# Mutational analysis of a minibinder against V-type ATP synthase subunit E

The target was subunit E of the V-type ATP synthase from *Clostridium thermarum*, or possibly one domain of it.

Target sequence: MTTIEDKIRLFSKIIYDKIKADKQAEFDSFEREREQKLEELKKHLEENTQEEIKEASKKAKLKAVEKISKEKIKFQQMQMSLREDMQKQINQAVEKRILEYVETAEYENLSLKLLEDVIDKLGEDNYILYLTRKDGERLREKIISLCCGKGVAIVIREAENDILGGFLLEDSDRKYRIDNSLSNKLLQLRDFIGLSINESLR

Starting binder, 77 residues: GESITLQVYEEALKNFKGAKLGEPATIYVYFKGEKKPKPVKIKANIKIDKDEDGRKIYHFEVELEDLKEIKELIKKN

Folding the sequences together gives this model.
């Protein structure tokens, strides 16, 4: 037969065991909830990290393409500058040779021959002949002699623009003009030189 | 034949239609006072420019052999 003391002991054990089991269950539930939250946080961090890497890679690729494009433009600008420098040097050398050439007897003879040929083809009329001041002084008598007996009247004037050499032969009614100026020939030559430089830089 | 630059002032021309650069061409040009266009044999290097007085100039490369005929067409006007 159980005593009151045995019933109290049994009842105390039942209560203690129930409290212990409830506390363990609370602790186990708290641990599962903590582990679940940690796993969710890890997943979010991994997803965020992957997105950041993806965006950084995209930005790096765009920057690389931009840098390549800028370097191509810079190289093209250097090529254009080189072409301009080459053209300038050639033009200066040609101009220097022209300044030397107009002092030669060959220049005089060829200029006078062409003037005679032009006058012979054009025939009788009144003309205005434009020359450099130097040529107008040096060649005046030769030109007058060249025109003698051809039925032409020539007025010799200094060209208003620097023609470098050669002549302009203008109709007295100012309808047409023959341009044998060295400045015009130099302009035509500069166009040809520009084409040749472009071919050399290919 | 030998060629030379001929400049013709606008007042001597009625109409002009250019040829291509660098190629000889036959073009038809109206000189003022002419009823029909006349063929002019040219090298191409035709450009339009102005003199110091602002008058328009047409530039032709022509053969010397053609100068007399071209002059006669211009002087008719």
């Amino acid at each position: 037969m159980t005593t009151i003391e045995d019933k109290i002991r049994l009842f105390s054990k039942i209560i203690y065991d129930k409290i212990k089991a409830d506390k363990q269950a609370e602790f186990d539930s708290f641990e599962r909830e903590r582990e679940q939250k940690l796993e969710e946080l890890k997943k979010h961090l991994e997803e965020n990290t992957q997105e950041e890497i993806k965006e950084a890679s995209k930005k790096a690729k765009l920057k690389a393409v931009e840098k390549i494009s800028k370097e191509k433009i810079k190289f093209q600008q250097m090529q254009m500058s080189l072409r301009e420098d080459m053209q300038k040097q050639i033009n200066q050398a040609v101009e220097k040779r022209i300044l030397e050439y107009v002092e030669t007897a060959e220049y005089e003879n060829l200029s006078l021959k062409l003037l005679e040929d032009v006058i012979d083809k054009l025939g009788e009329d009144n003309y205005i002949l434009y020359l450099t001041r130097k040529d107008g002084e040096r060649l005046r008598e030769k030109i007058i002699s060249l025109c003698c007996g051809k039925g032409v009247a020539i007025v010799i004037r200094e060209a208003e623009n620097d023609i470098l050499g050669g002549f302009l032969l203008e109709d007295s009614d100012r309808k047409y003009r023959i341009d044998n100026s060295l400045s015009n020939k130099l302009l035509q030559l500069r166009d040809f030189i520009g084409l040749s430089i472009n071919e050399s830089l290919r | 034949g030998e060629s030379i630059t001929l400049q013709v002032y606008e007042e001597a021309l009625k109409n002009f239609k250019g040829a291509k650069l660098g190629e000889p061409a036959t073009i038809y040009v109206y000189f003022k006072g002419e009823k029909k266009p006349k063929p002019v044999k040219i090298k191409a290097n035709i450009k339009i420019d102005k003199d110091e007085d602002g008058r328009k100039i047409y530039h032709f490369e022509v053969e010397l052999e053609d100068l007399k005929e071209i002059k006669e067409l211009i002087k008719k006007n």

The target site centred on a largely extended segment, Arg174 to Asp179, and a helix bearing Leu114, Val118, Lys121 and Leu122. All structures and effects on binding were computed rather than measured. Each step mutated the best design so far, called the template.

## Step 1: H59Q

His59, on the binder's fourth strand, had no stable target contact. H59Q was predicted to be neutral for binding relative to the template and was not kept. Gln59 grazed target Asn184 and Gln188, while binder Thr5 lost its hydrogen bond to Asn184.

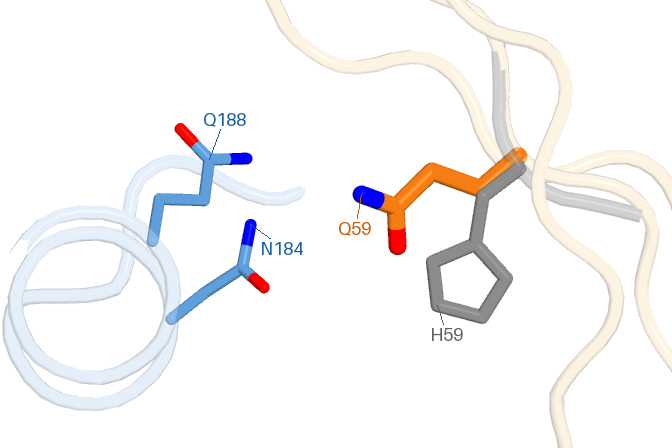
H59Q beside target Asn184 and Gln188, with the old side chain gray, the new one orange and target residues blue. The close-ups each come from a single predicted structure, whose polar contacts are dashed; the description keeps to bonds found in a majority of the models.

## Step 2: I57L

I57L altered a fourth-strand residue that brushed target Arg177. This binder was expected to bind about as strongly as the template, which was retained. Leucine made the same marginal contact.

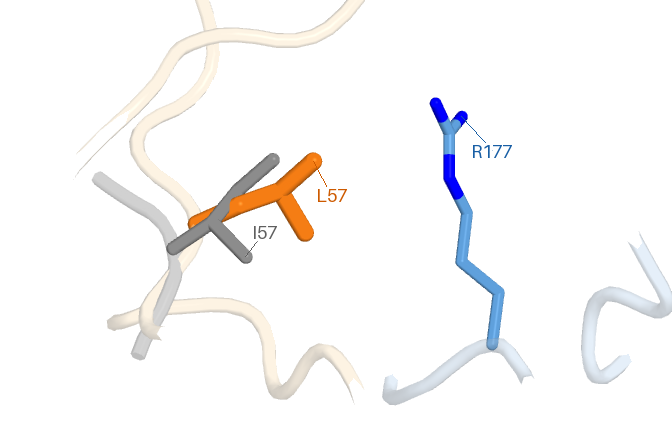
I57L beside target Arg177.

## Step 3: K68E

K68E reversed a charge on the binder's helix, where Lys68 lightly touched target Lys121. The computed outcome was a large decline in binding, and the mutation was discarded. Glu68 also only grazed Lys121, so the contacts did not explain the loss.

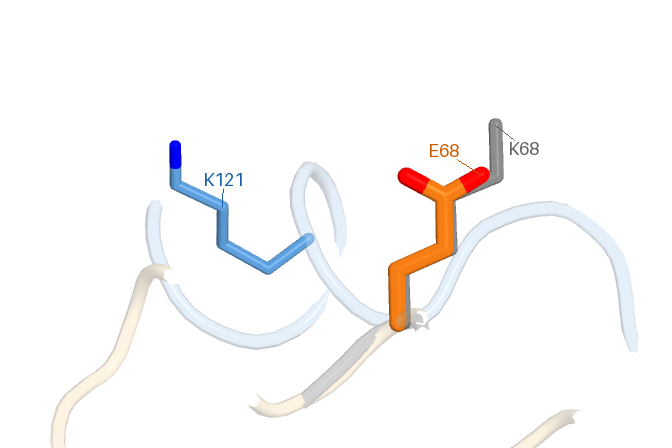
K68E beside target Lys121.

## Step 4: K47R, Y58H and H59Q

Binder Lys47, on the third strand, and Tyr58 and His59, on the fourth, all lacked stable target contacts. Together, K47R, Y58H and H59Q were predicted to benefit binding, and this design became the template.

Arg47 packed against target Leu187, His58 made no lasting contact, and Gln59 grazed target Asn184 and Gln188. Binder Thr5 lost its hydrogen bond to Asn184, and binder Leu6 its packing against target Ile178. Arginine's long side chain may have extended the interface. H59Q alone had been neutral, but neither of the other mutations was isolated.

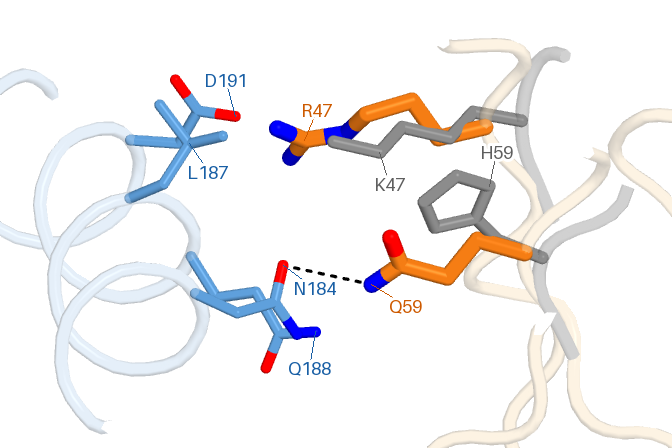
K47R and H59Q with target Asn184, Leu187, Gln188 and Asp191.

## Step 5: Y9I

Tyr9, on the binder's first strand, hydrogen-bonded to target Glu170, packed against Arg174, Lys175 and Tyr176, and paired its backbone with that of Lys175. The Y9I binder was expected to bind far more weakly than the template and was dropped. It could not be placed reliably on the target. Isoleucine lacks both the ring and the hydroxyl that probably anchored this end of the strand.

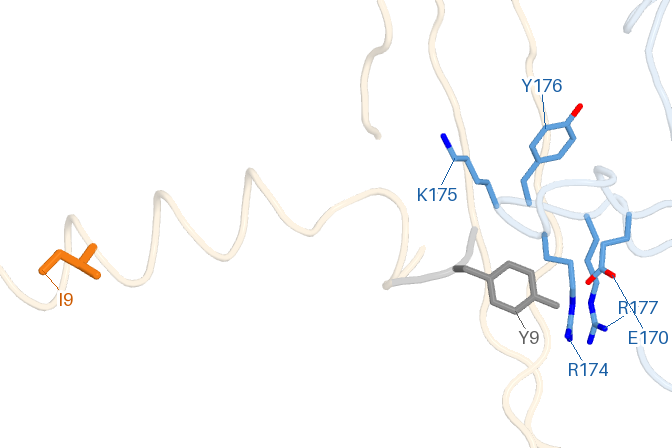
Y9I overlaid on the template's pose, with target Glu170 and Arg174 to Arg177.

## Step 6: I70L

I70L changed a binder helix residue with no persistent target contact. Modelled binding was essentially unchanged, and the template stood. Leu70 likewise stayed out of the interface.

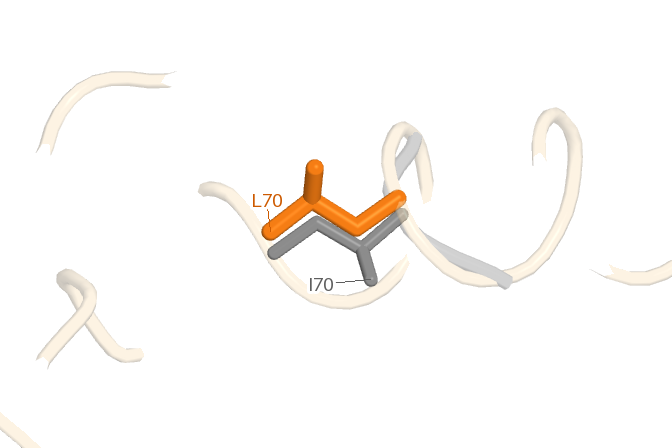
I70L, with no target residue near enough to draw.

## Step 7: L67K

Leu67, on the binder's helix, packed against target Val118, Lys121, Leu122 and Ile178. L67K was predicted to be highly detrimental to binding and was rejected. No dependable binding arrangement emerged, probably because this largely hydrophobic patch could not accommodate a charge.

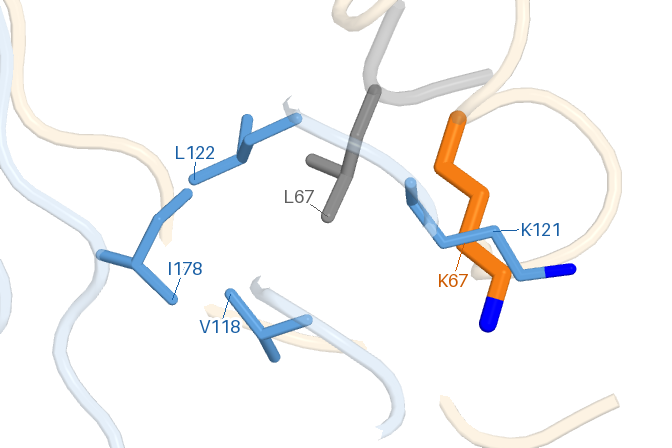
L67K with target Val118, Lys121, Leu122 and Ile178.

## Step 8: L6R

Leu6, on the binder's first strand, rested against target Tyr176. The L6R binder was computed to bind far more weakly than the template and was set aside. It sat differently on the target, with Arg6 making no stable contact. A long, charged side chain may have been incompatible with the original strand packing.

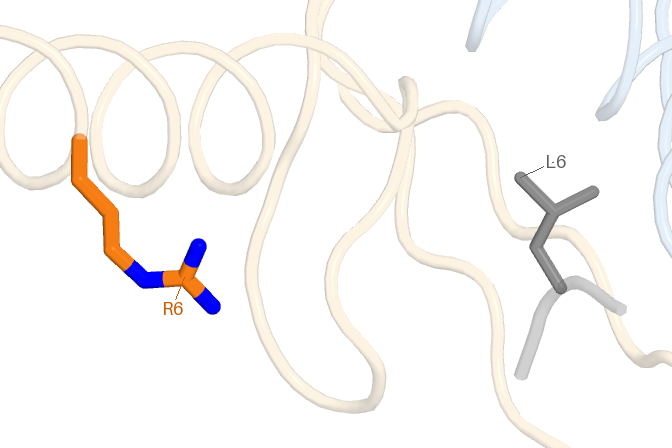
L6R with the template overlaid on the variant's pose and no target residue near enough to draw.

## Step 9: L6T, L64M and E65D

L6T was combined with the helix mutations L64M and E65D. In the template, Leu6 packed against target Tyr176 and Leu64 against target Val118, while Glu65 grazed target Lys121. The predicted outcome was a steep decline in binding, and none was kept.

In an altered pose, Thr6 hydrogen-bonded to target Arg97, Met64 packed against target Val118 and Lys121, and Asp65 had no stable contact. Losing Leu6 was a plausible cause, given step 8, but the effects could not be separated.

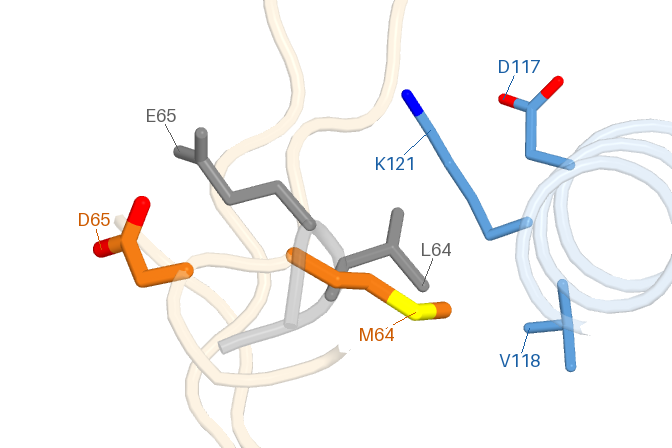
L64M and E65D with target Asp117, Val118 and Lys121.

## Step 10: L67D

L67D replaced the binder leucine lying against target Val118, Lys121, Leu122 and Ile178. It was predicted to be strongly detrimental to binding and was not adopted. The variant had no reliable placement. Since both charges fared poorly here, the patch probably required a nonpolar partner.

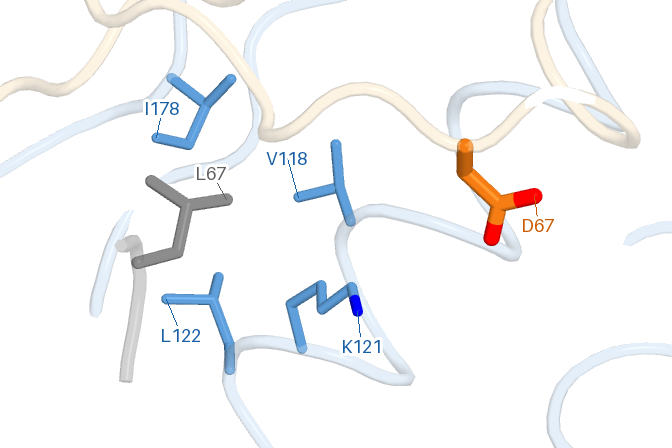
L67D overlaid on the template's pose, with target Val118, Lys121, Leu122 and Ile178.

## Step 11: L6A, A12F and D51Y

Binder Leu6 and loop residue Ala12 packed against target Tyr176 and Lys175, respectively, and third-strand Asp51 formed a salt bridge with target Arg174. With L6A, A12F and D51Y, the binder was expected to bind far more weakly, so the template remained.

The pose changed. Ala6 grazed target Arg97, and Phe12 packed against target Ile98, Leu182 and Lys185. Tyr51 paired its backbone with target Lys175 and met Arg177 through packing and a hydrogen bond. These contacts apparently could not replace the original arrangement, though no single mutation could be blamed.

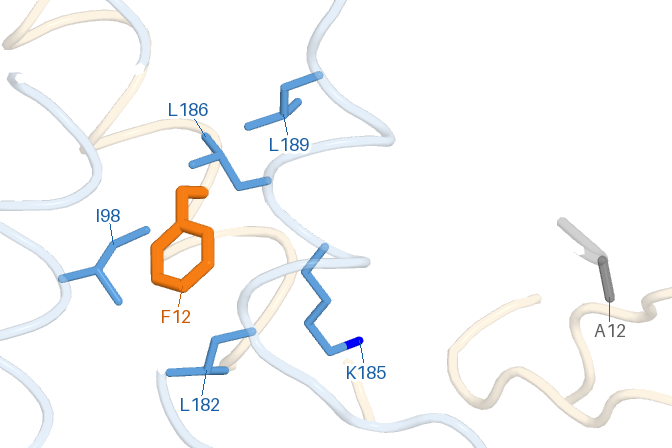
A12F with target Ile98, Leu182, Lys185, Leu186 and Leu189, the template overlaid on the variant's pose.

## Step 12: D51S

D51S removed the binder carboxylate that paired with target Arg174. The computed outcome was no appreciable change in binding, and Asp51 was retained. Ser51 only brushed target Arg177, suggesting that the salt bridge was dispensable.

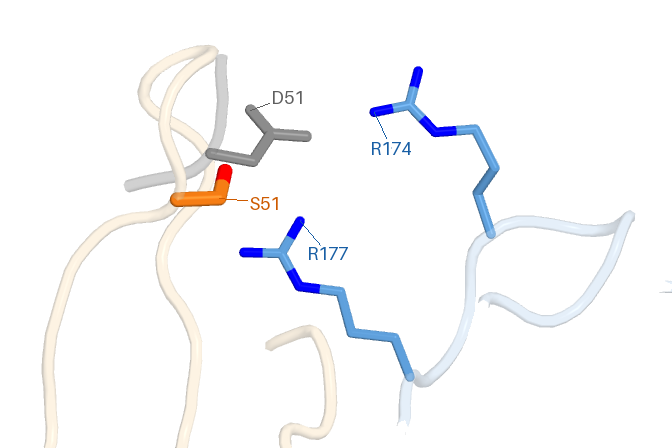
D51S beside target Arg174 and Arg177.

## Step 13: I27L

Ile27, on the binder's second strand, had no stable target contact. I27L was predicted to be beneficial for binding and entered the template. Leu27 made no lasting contact either, and binder Lys75 lost its salt bridges to target Asp171 and Asp173. The contacts did not explain the gain, which might have reflected packing within the binder.

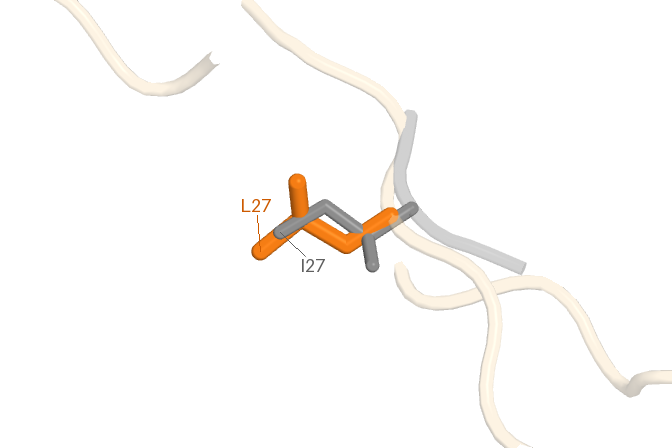
I27L, with no target residue near enough to draw.

## Step 14: I4F, R47L and E52L

Binder Ile4, on the first strand, packed against target Leu114 and Ile178. Binder Arg47 hydrogen-bonded to target Asn184 and rested on Leu187, while loop residue Glu52 lay against like-charged target Glu160 and formed a salt bridge with Arg177. The binder carrying I4F, R47L and E52L was modelled as binding far more weakly and was discarded.

Phe4 kept both contacts and also reached target Val118 and Asn180, Leu47 disengaged, and Leu52 packed against target Arg177. Binder Glu2, Leu6 and Leu64 gained packing, but Tyr9 lost its packing against target Tyr176, as did Leu67 against target Leu122. Either the bulkier ring or the lost polar interactions could have been responsible.

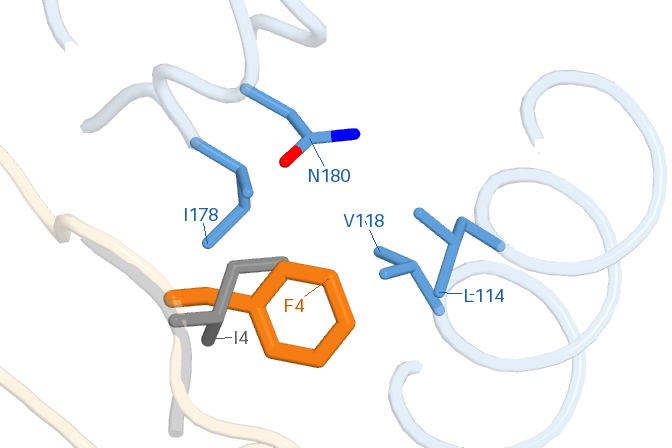
I4F with target Leu114, Val118, Ile178 and Asn180.

## Step 15: L6Q, Y9H and L67R

L6Q and Y9H changed binder residues that packed against target Tyr176, with Tyr9 also bonding to target Glu170. L67R changed the leucine on the target's Val118, Leu122 and Ile178 patch. The predicted outcome was a large decline in binding, and the template was kept. No trustworthy complex was obtained, consistent with earlier losses on replacing each of these residues alone.

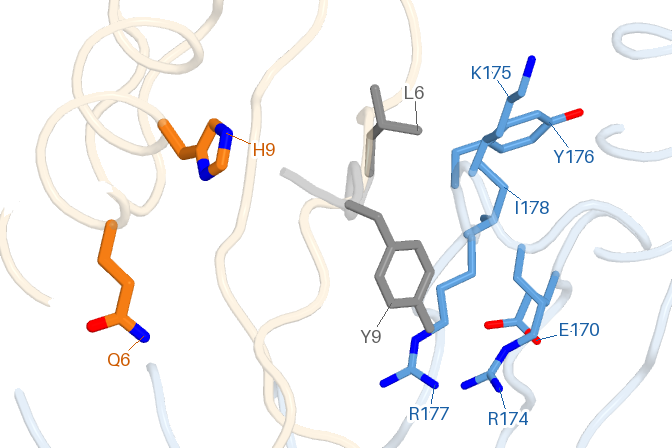
Y9H and L6Q overlaid on the template's pose, with target Glu170 and Arg174 to Ile178.

## Step 16: E52P, I57A and K68E

Binder Glu52 contacted target Glu160 and Arg177, while Ile57 and Lys68 grazed target Arg177 and Lys121, respectively. E52P, I57A and K68E were together predicted to be highly detrimental to binding and were rejected.

Pro52 lost the salt bridge and only brushed Glu160, Ala57 had no stable contact, and Glu68 still grazed Lys121. K68E alone had caused a large loss in an earlier template and may have sufficed here.

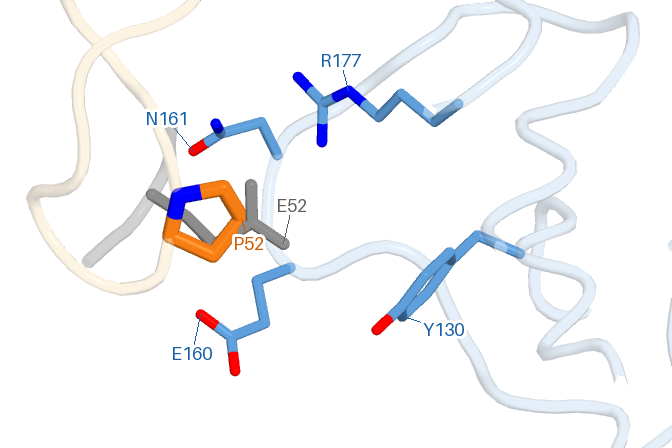
E52P with target Tyr130, Glu160, Asn161 and Arg177.

## Step 17: T5V, A12V and I48V

Binder Thr5, on the first strand, packed and paired backbones with target Asp179. Binder Ala12 rested on target Lys175, and third-strand Ile48 had no stable contact. With T5V, A12V and I48V, the binder was expected to bind more weakly than the template and was not kept.

The valines preserved their predecessors' contact patterns. Binder Lys75 regained salt bridges to target Asp171 and Asp173, but binder Leu64 and Leu67 both stopped packing against target Val118. That loosening may have outweighed the added charge pairs.

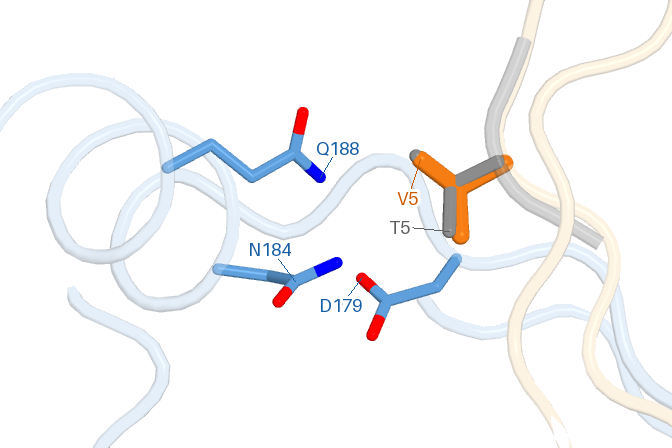
T5V with target Asp179, Asn184 and Gln188.

## Final design and target preferences

The best design carried I27L, K47R, Y58H and H59Q, and its predicted binding was far better than that of the starting binder, with a confidently modelled interface.

Final sequence: GESITLQVYEEALKNFKGAKLGEPATLYVYFKGEKKPKPVKIKANIRIDKDEDGRKIHQFEVELEDLKEIKELIKKN

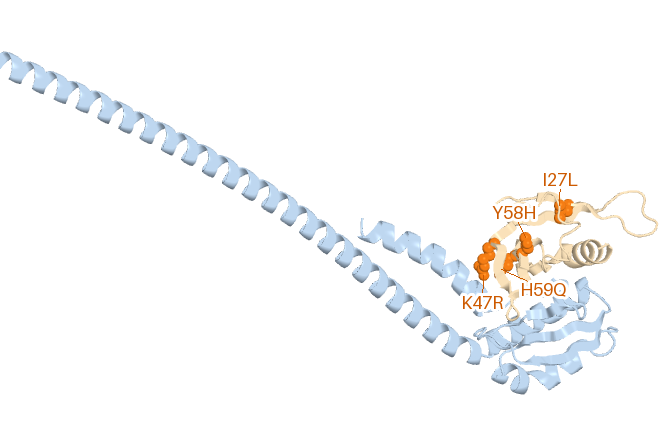
The final complex, with the target pale blue, the binder pale orange and side chains that differ from the start as orange spheres.

The predictions favored a first strand whose backbone paired, through binder Thr5, Gln7 and Tyr9, with target Asp179, Arg177 and Lys175. They favored tyrosine at position 9, combining aromatic packing with a hydrogen bond to target Glu170, leucine at position 6 against target Tyr176, and leucine at position 67 on the hydrophobic patch. The best design also placed aliphatic Ile4 against target Leu114 and Ile178, Arg47 against target Asn184 and Leu187, and Lys71 against target Asp125, although their individual contributions were untested.

Conservative changes at binder positions 57 and 70, and serine at 51, were tolerated. The predictions disfavored charge at position 67, arginine at 6, isoleucine at 9 and, for reasons the contacts did not reveal, glutamate at 68.